Student: The target is the tRNA threonylcarbamoyladenosine biosynthesis protein TsaE, from Bacteroidota.

Target sequence: MEISFSLSDINKAAAEFWQYAKDFHVIAFNGGLGAGKTTFTRALCNYLSVEDIVSSPTFSLINEYHFKDETGKEQIIFHSDWYRLQDEEEAIQAGIEDMLAQKQSWCIIEWAERASGLLPENILNVDFFVEDADNRIIRFAP

Starting minibinder: NERKIRQVKAALRIALRAYVAARKLSKEAEAEGDYELAERFARLYEEIRRIIAELWKILYELMAQ

The predicted pose of the binder on its target:
Amino acid sequence: MEISFSLSDINKAAAEFWQYAKDFHVIAFNGGLGAGKTTFTRALCNYLSVEDIVSSPTFSLINEYHFKDETGKEQIIFHSDWYRLQDEEEAIQAGIEDMLAQKQSWCIIEWAERASGLLPENILNVDFFVEDADNRIIRFAP
Amino acid sequence: NERKIRQVKAALRIALRAYVAARKLSKEAEAEGDYELAERFARLYEEIRRIIAELWKILYELMAQ
């Protein structure tokens, strides 16, 4: 699957992406600095009507975003950024296993390769590519 | 079943810590030039990684019931 988007249509891309991604508990956003991972996460959270401020969780390691689904049920997205992770012990101390084991939630992980050995196998890998200053491409396999 | 979920989470916690420890030991052995020992720890943490993958799979299947 591939979705091309610009900043002006990022919300539409996020909505399209969610139709595929919502069936995965763990979602890895792969791509370099400036590839748009956090910006796309914000757009996705806006589409879902998340009430929390969406920002890079590099210092806190894990952010929790809360929203109500279409049935009015409370839902949680965990947003974790492993860019500054020094070792895998730090991820365990921050509660990554509890995050990954949380029932009825989604985990969006940036820089997941920094501790990929801790992850389940059934994850959605989303690769971000910079096409130019205004355009991005995401590639992912269901 | 909440009891089975709790037991699998406990097993997973142990496996994750063992994986991290074995990886650390492998890196330390490599840094010291003991490549044979580093390789033994590498084979060990790869075996633990497969256990972790299976435990996650079991956990998610139980949680979906």

Tutor: None of these binders has been made or assayed, so every structure and outcome here is a computed prediction.

Student: What does Arg13His do to the binder?

Tutor: It is predicted to stabilize the complex. On the binder's first helix, Arg13 forms a salt bridge with the target's Glu97. Histidine hydrogen-bonds to that glutamate and packs against it, which may make a snugger fit. Other contacts shift too, with binder Arg17 gaining a salt bridge to target Glu89. This becomes the best design so far.

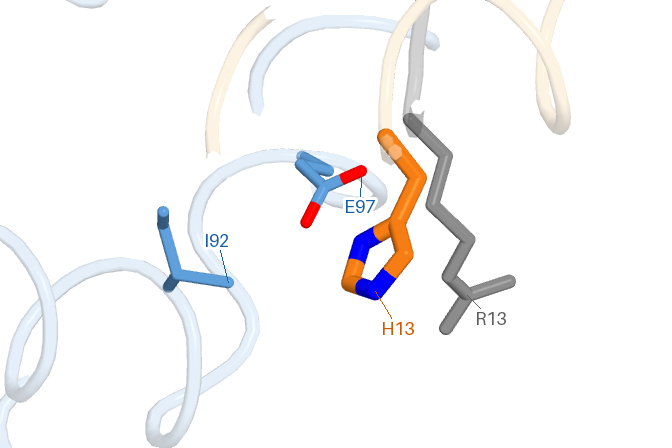
Arg13His, with the old side chain in gray, the new one in orange, and target residues Ile92 and Glu97 in blue. The close-ups each come from a single predicted structure, whose polar contacts are dashed; some don't hold up in repeat predictions, and the text doesn't count them.

Student: With His13 kept, what about Arg49Lys + Leu59Gly on the second helix?

Tutor: This candidate is far less likely to bind, by the model, and has no reliable placement on the target. Arg49 normally rests against target Gly117, while Leu59 only grazes target Ala101. Glycine may weaken the helix, but either substitution could be responsible.

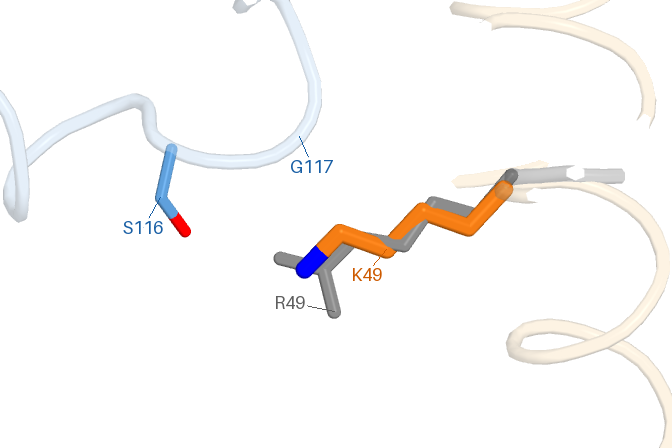
Arg49Lys near target Ser116 and Gly117.

Student: And Leu16Met + Ala53Lys?

Tutor: Together they make binding more likely, by the model. Met16 keeps leucine's contacts with target Glu97 and Leu118. Lys53 lies against target Glu121, as alanine does, and also reaches far enough to hydrogen-bond to the backbone of Leu119. Elsewhere, binder Ile52 meets target Leu118, and binder Lys24 pairs with target Asp87. The credit can't be divided, and both substitutions join the best design so far.

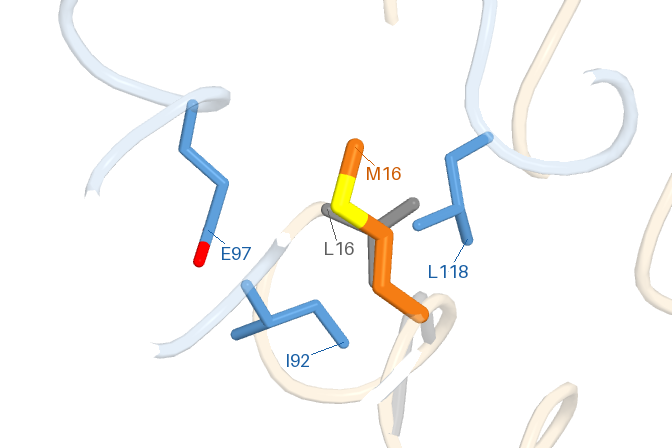
Leu16Met beside target Ile92, Glu97 and Leu118.

Student: How does Arg49Lys + Ile52Trp + Lys53Pro fare?

Tutor: A large destabilization is predicted, and no dependable bound structure emerges. These binder positions face the target's stretch from Gly117 to Glu121. Tryptophan may crowd Leu118, while proline disrupts helices and cannot make lysine's hydrogen bond to Leu119. Lys49 again comes with other changes, so its own effect is unknown.

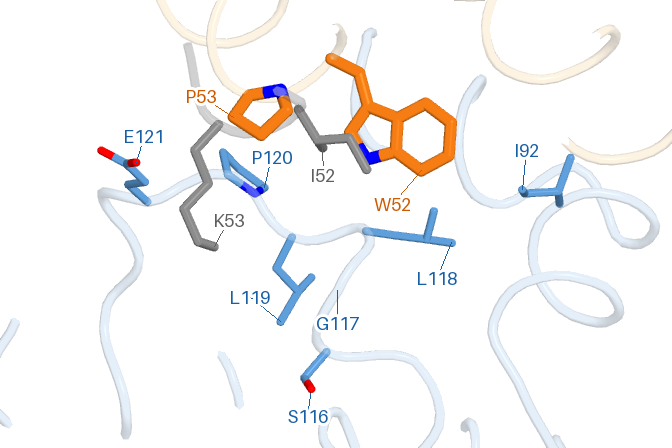
Lys53Pro and Ile52Trp by target Ile92 and the stretch from Ser116 to Glu121.

Student: What happens with Arg49Leu alone?

Tutor: The model makes binding much less likely. Leucine still touches target Gly117, but binder Ile52 loses target Leu118, and the salt bridge from binder Lys24 to target Asp87 goes. Perhaps a purely hydrophobic side chain suits this exposed backbone poorly, though the contacts don't fully explain so large a drop.

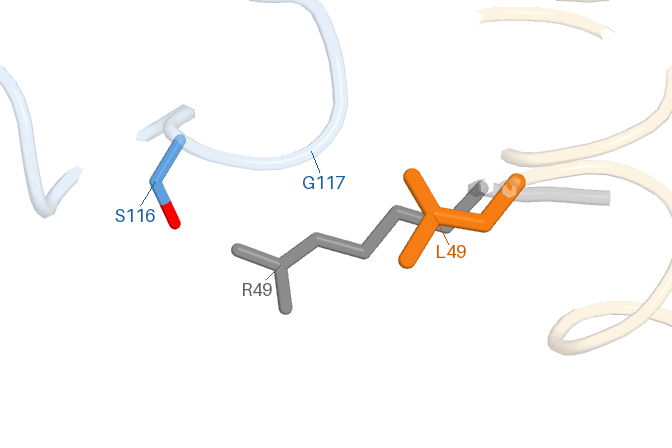
Arg49Leu next to target Ser116 and Gly117.

Student: Back on the first helix, what about Tyr19Glu?

Tutor: It is predicted to destabilize the complex severely, leaving the binder's position uncertain. Tyr19 lays its ring against target Gly117 and Leu118. Glutamate lacks that broad surface and would bring a negative charge near target Glu88, both plausible reasons for the loss.

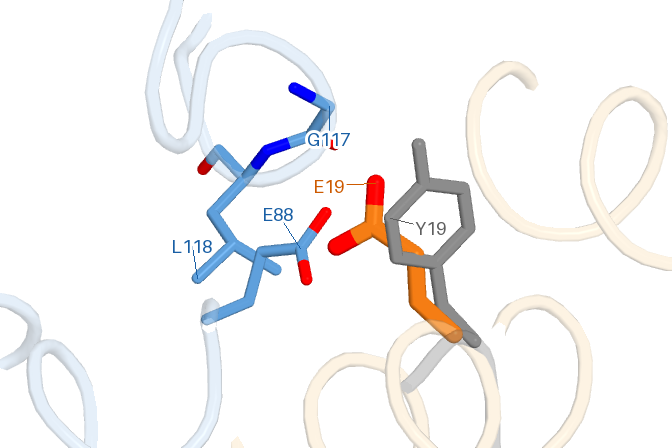
Tyr19Glu, overlaid on the earlier design's pose, with target Glu88, Gly117 and Leu118.

Student: Does Lys24His change anything?

Tutor: The predicted stability stays about the same. Lysine's salt bridge with target Asp87 gives way to a glancing histidine contact, while binder Tyr19 picks up target Glu88. The bridge therefore seems dispensable, as exposed charge pairs often are. The best design so far keeps Lys24.

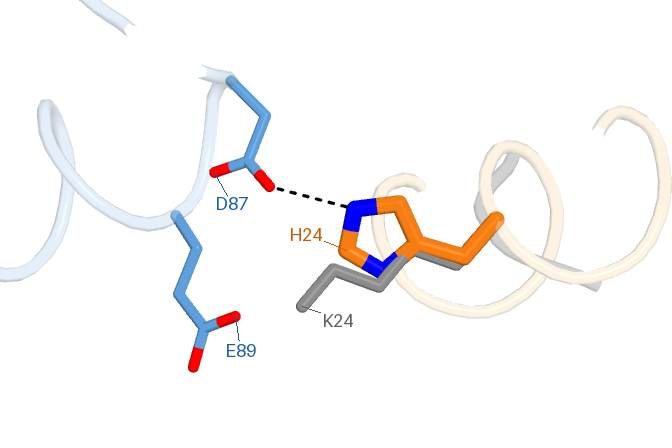
Lys24His alongside target Asp87 and Glu89.

Student: What comes of Ile52Asn + Leu59Gln?

Tutor: The pair is less likely to bind, by the model. Asn52 gains a hydrogen bond to the backbone of target Gly117 but gives up isoleucine's packing on Leu118. Gln59, like leucine, hardly reaches target Ala101, and binder Met63 loses that alanine. The new bond may not repay the lost hydrophobic contact, although neither substitution is seen alone.

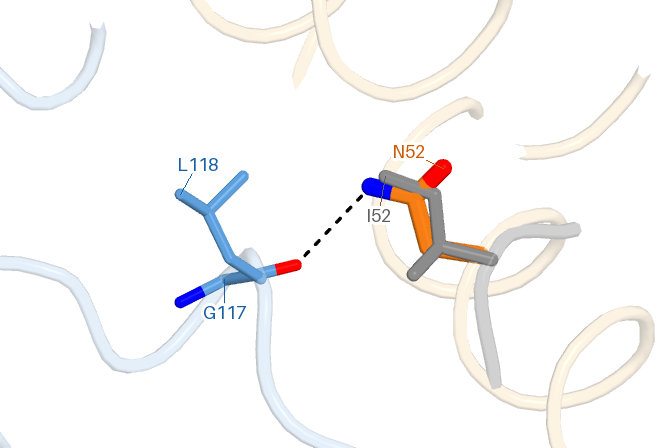
Ile52Asn facing target Gly117 and Leu118.

Student: And Lys9Asp + Tyr19Ile?

Tutor: That combination is predicted to destabilize the complex greatly. Asp9 forms a salt bridge with target Lys103, where lysine only skims Ala101. Ile19 keeps target Gly117 but loses Leu118. The binder shifts, and its His13 no longer hydrogen-bonds to target Glu97. Losing the ring fits the Tyr19Glu result, but Asp9 may contribute.

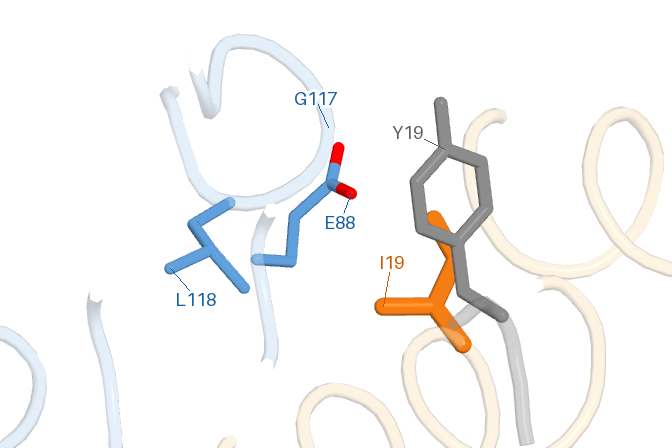
Tyr19Ile with target Glu88, Gly117 and Leu118.

Student: What is the effect of Arg17Gln?

Tutor: By the model, binding is about as likely as before. Arginine's salt bridge to target Glu89 disappears, and glutamine just brushes Ile92. Binder Lys24 also loses its bridge to target Asp87, so neither charge pair appears essential. With no gain, Arg17 stays.

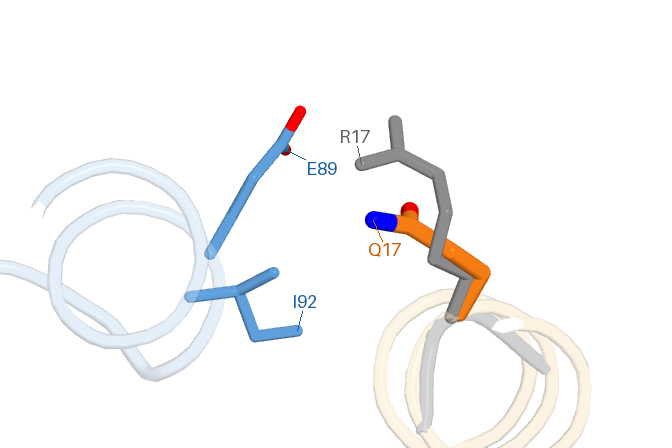
Arg17Gln near target Glu89 and Ile92.

Student: How about Trp56Val + Tyr60Asp + Met63Ile?

Tutor: This candidate is much less likely to bind, and the model cannot settle on a position for it. Trp56 normally covers target Glu97, Leu100, Ala101 and Pro120, and hydrogen-bonds to the Leu118 backbone. Tyr60 contacts target His25, Lys103 and Pro120 and bonds to the Leu100 backbone, while Met63 touches Ala101. Removing both rings probably strips out much of the interface, though the individual costs are unresolved.

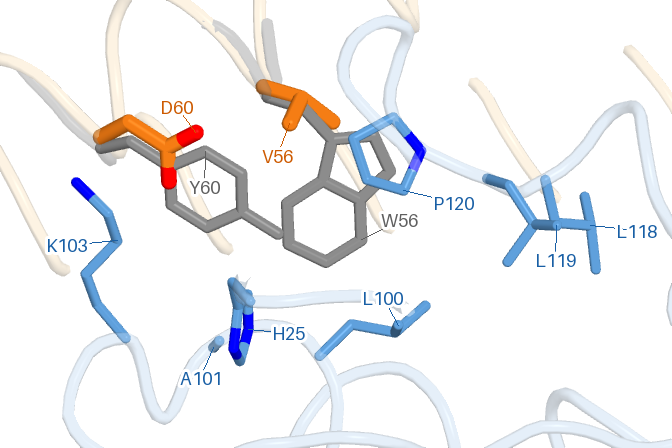
Trp56Val and Tyr60Asp, overlaid on the earlier design's pose, among target His25, Leu100, Ala101, Lys103 and Leu118 to Pro120.

Student: What do you expect from Met16Gln + Tyr19Phe + Arg49Ala?

Tutor: A sharp destabilization is predicted. Gln16 retains target Glu97 and Leu118 and adds a hydrogen bond to the Leu118 backbone. Phe19 retains target Gly117 and Leu118 and adds Glu88, while Ala49 almost loses Gly117. Burying a polar glutamine or shrinking position 49 could be costly, but the largely preserved contacts give no clear explanation.

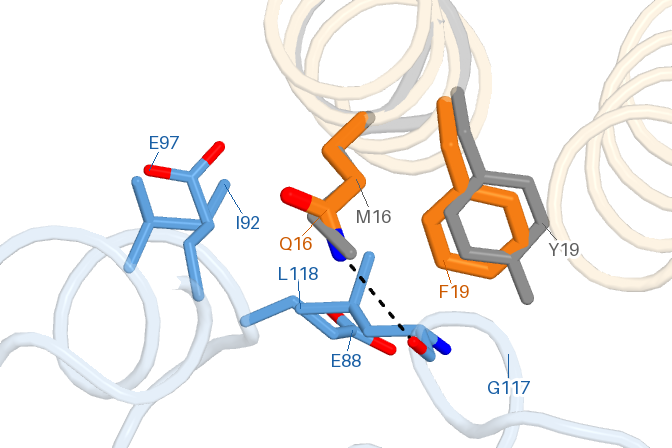
Met16Gln and Tyr19Phe amid target Glu88, Ile92, Glu97, Gly117 and Leu118.

Student: And Trp56Phe by itself?

Tutor: Binding becomes less likely, by the model. Phenylalanine keeps target Leu100 and Pro120 and adds Leu119, but no longer spans to Glu97 and Ala101. It also lacks the ring NH that bonds to the Leu118 backbone. Tryptophan's size and hydrogen bond probably both help, and a new salt bridge from binder Lys53 to target Glu121 doesn't make up the difference.

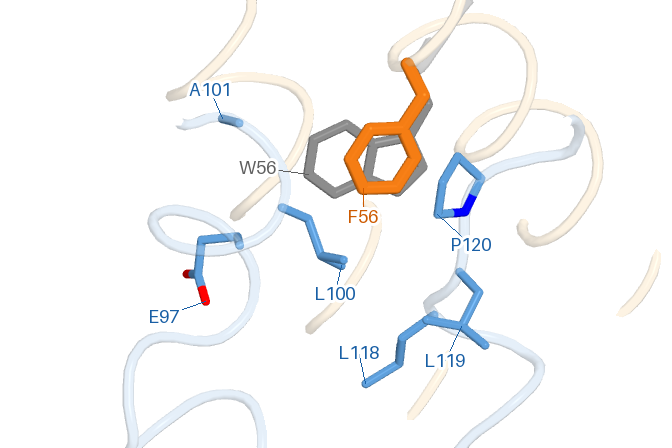
Trp56Phe surrounded by target Glu97, Leu100, Ala101 and Leu118 to Pro120.

Student: Where does Met16Thr + Lys53Gly lead?

Tutor: To a strongly destabilized complex, in the prediction. Thr16 keeps target Leu118 but trades Glu97 for Glu88 and Ile92. Gly53 loses the bond to the target's Leu119 backbone and scarcely meets Glu121. Binder Tyr19 and Ile52 both come away from target Leu118. Both new residues favor helices less than the old ones, which may help loosen this patch.

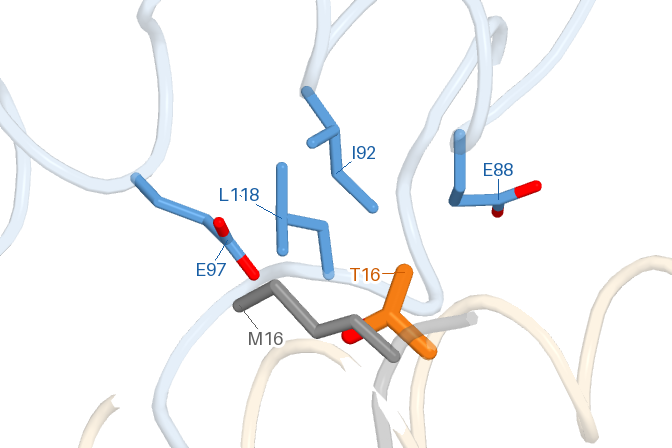
Met16Thr beside target Glu88, Ile92, Glu97 and Leu118.

Student: What about Arg17Tyr + Tyr60Asp?

Tutor: The model rates it far less likely to bind. Tyr17 replaces the salt bridge to target Glu89 with packing on Glu89 and Ile92. Asp60 pairs with target Lys103 but gives up His25, Pro120 and the bond to the Leu100 backbone. Since position 17 tolerates glutamine, I suspect the loss of Tyr60, though a bulky Tyr17 could also hurt.

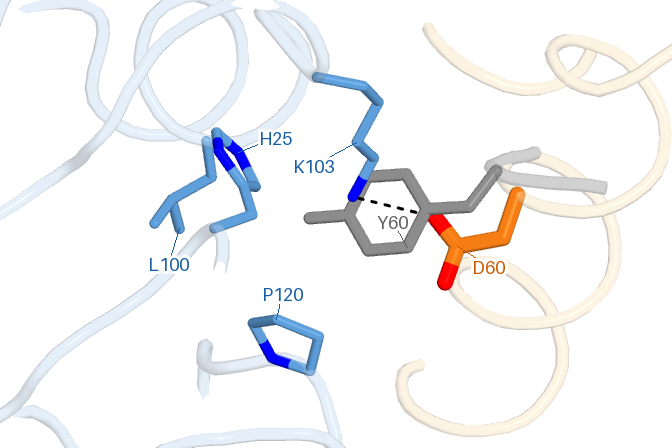
Tyr60Asp with target His25, Leu100, Lys103 and Pro120.

Student: How does Trp56Leu + Leu59Ile compare?

Tutor: It is predicted to destabilize the complex. Leu56 holds on to target Leu100 and Pro120 but loses Glu97, Ala101 and the Leu118 hydrogen bond. Ile59 now packs against target Ala101, and binder Lys9 pairs with target Asp98. As with Phe56, gains nearby apparently cannot replace tryptophan.

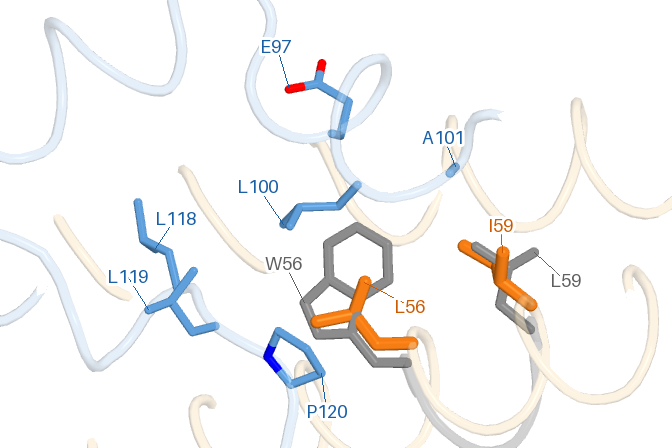
Trp56Leu and Leu59Ile against target Glu97, Leu100, Ala101 and Leu118 to Pro120.

Student: And Arg17His + Trp56Leu?

Tutor: Here the predicted destabilization is large. His17 lies against target Glu89 and Ile92 without arginine's salt bridge. Leu56 touches target Leu100, Leu119 and Pro120, again without the backbone bond, and binder Ile52 loses target Leu118. The drop exceeds the previous candidate's, which could reflect either adding His17 or lacking Ile59.

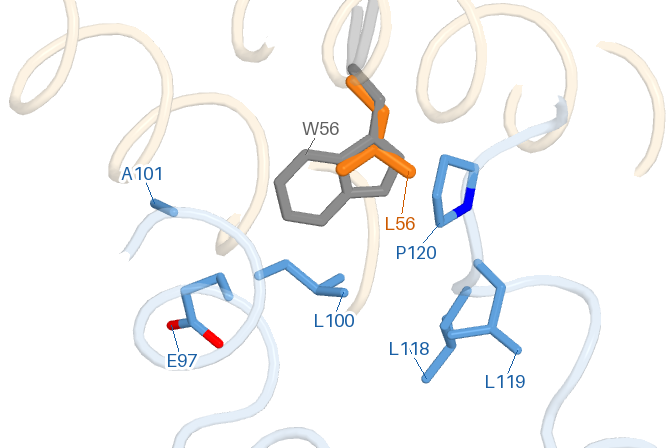
Trp56Leu near target Glu97, Leu100, Ala101 and Leu118 to Pro120.

Student: What does Lys9Glu do?

Tutor: It lowers the likelihood of binding, by the model. Both side chains only graze target Ala101, so the contacts don't account for it. One possibility is that the new negative charge is repelled by the target's nearby Glu97 and Asp98.

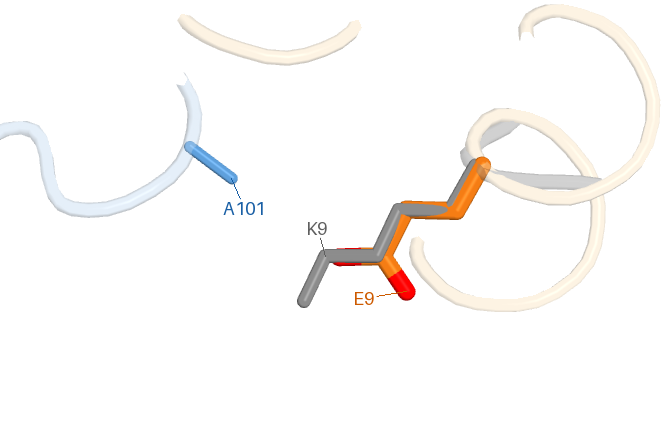
Lys9Glu close to target Ala101.

Student: And Val20Ala + Arg40Glu + Arg49Thr?

Tutor: This candidate is predicted to stabilize the complex. Ala20 keeps valine's contact with target Glu88 and adds Glu89. Position 40 makes no lasting target contact before or after. Thr49 still rests on target Gly117 and now hydrogen-bonds to its backbone, which leucine's side chain cannot do. Binder Met16 also gains target Ile96, and binder Tyr19 gains target Glu88. The fit may be closer, but no single substitution can claim the improvement. All three are kept.

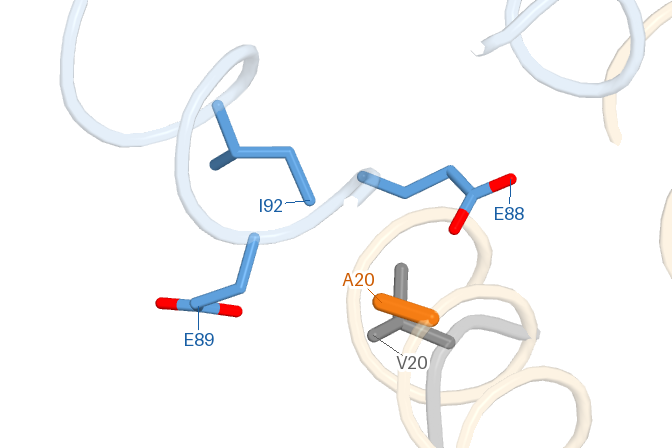
Val20Ala facing target Glu88, Glu89 and Ile92.

Student: Which design comes out best overall?

Tutor: That last one, carrying Arg13His + Leu16Met + Val20Ala + Arg40Glu + Arg49Thr + Ala53Lys. By the model, it is far more likely to bind than the starting design, and its interface is predicted with confidence.

Final sequence: NERKIRQVKAALHIAMRAYAAARKLSKEAEAEGDYELAEEFARLYEEITRIIKELWKILYELMAQ

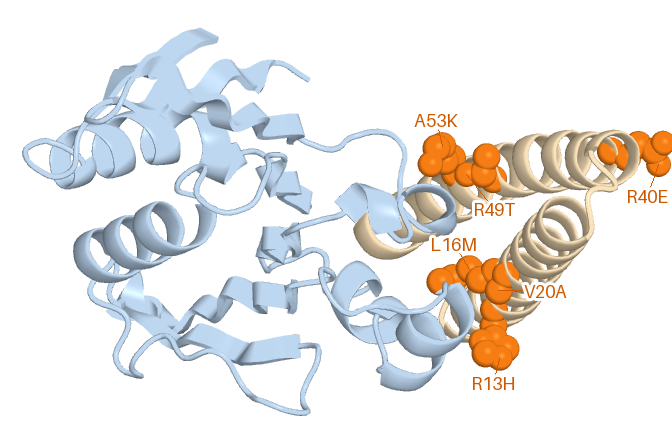
The whole final complex, with the target in pale blue, the binder in pale orange and the side chains changed from the start as orange spheres.

Student: So what does this target want from a binder?

Tutor: The predictions favor hydrophobic packing around the target's Leu118, Leu100 and Pro120, combined with hydrogen bonds to its exposed backbone. Binder Trp56 and Tyr60 each supply both, while Tyr19, Met16 and Ile52 gather around target Leu118. Single substitutions support Trp56 and Tyr19 directly, whereas the case for the others rests on combined changes.

Around that core, the predictions favor His13 against target Glu97. The best design also has Thr49 and Lys53 bonding to the backbone of target Gly117 and Leu119, a small Ala20, and Arg23 paired with target Glu88. The salt bridges from binder positions 17 and 24 appear optional.

They argue against replacing the aromatic rings with smaller or acidic side chains, and against leucine at 49 or glutamate at 9. Glycine and proline in the second helix appear only in poorly rated candidates. A new salt bridge is not expected to compensate for lost packing in the core.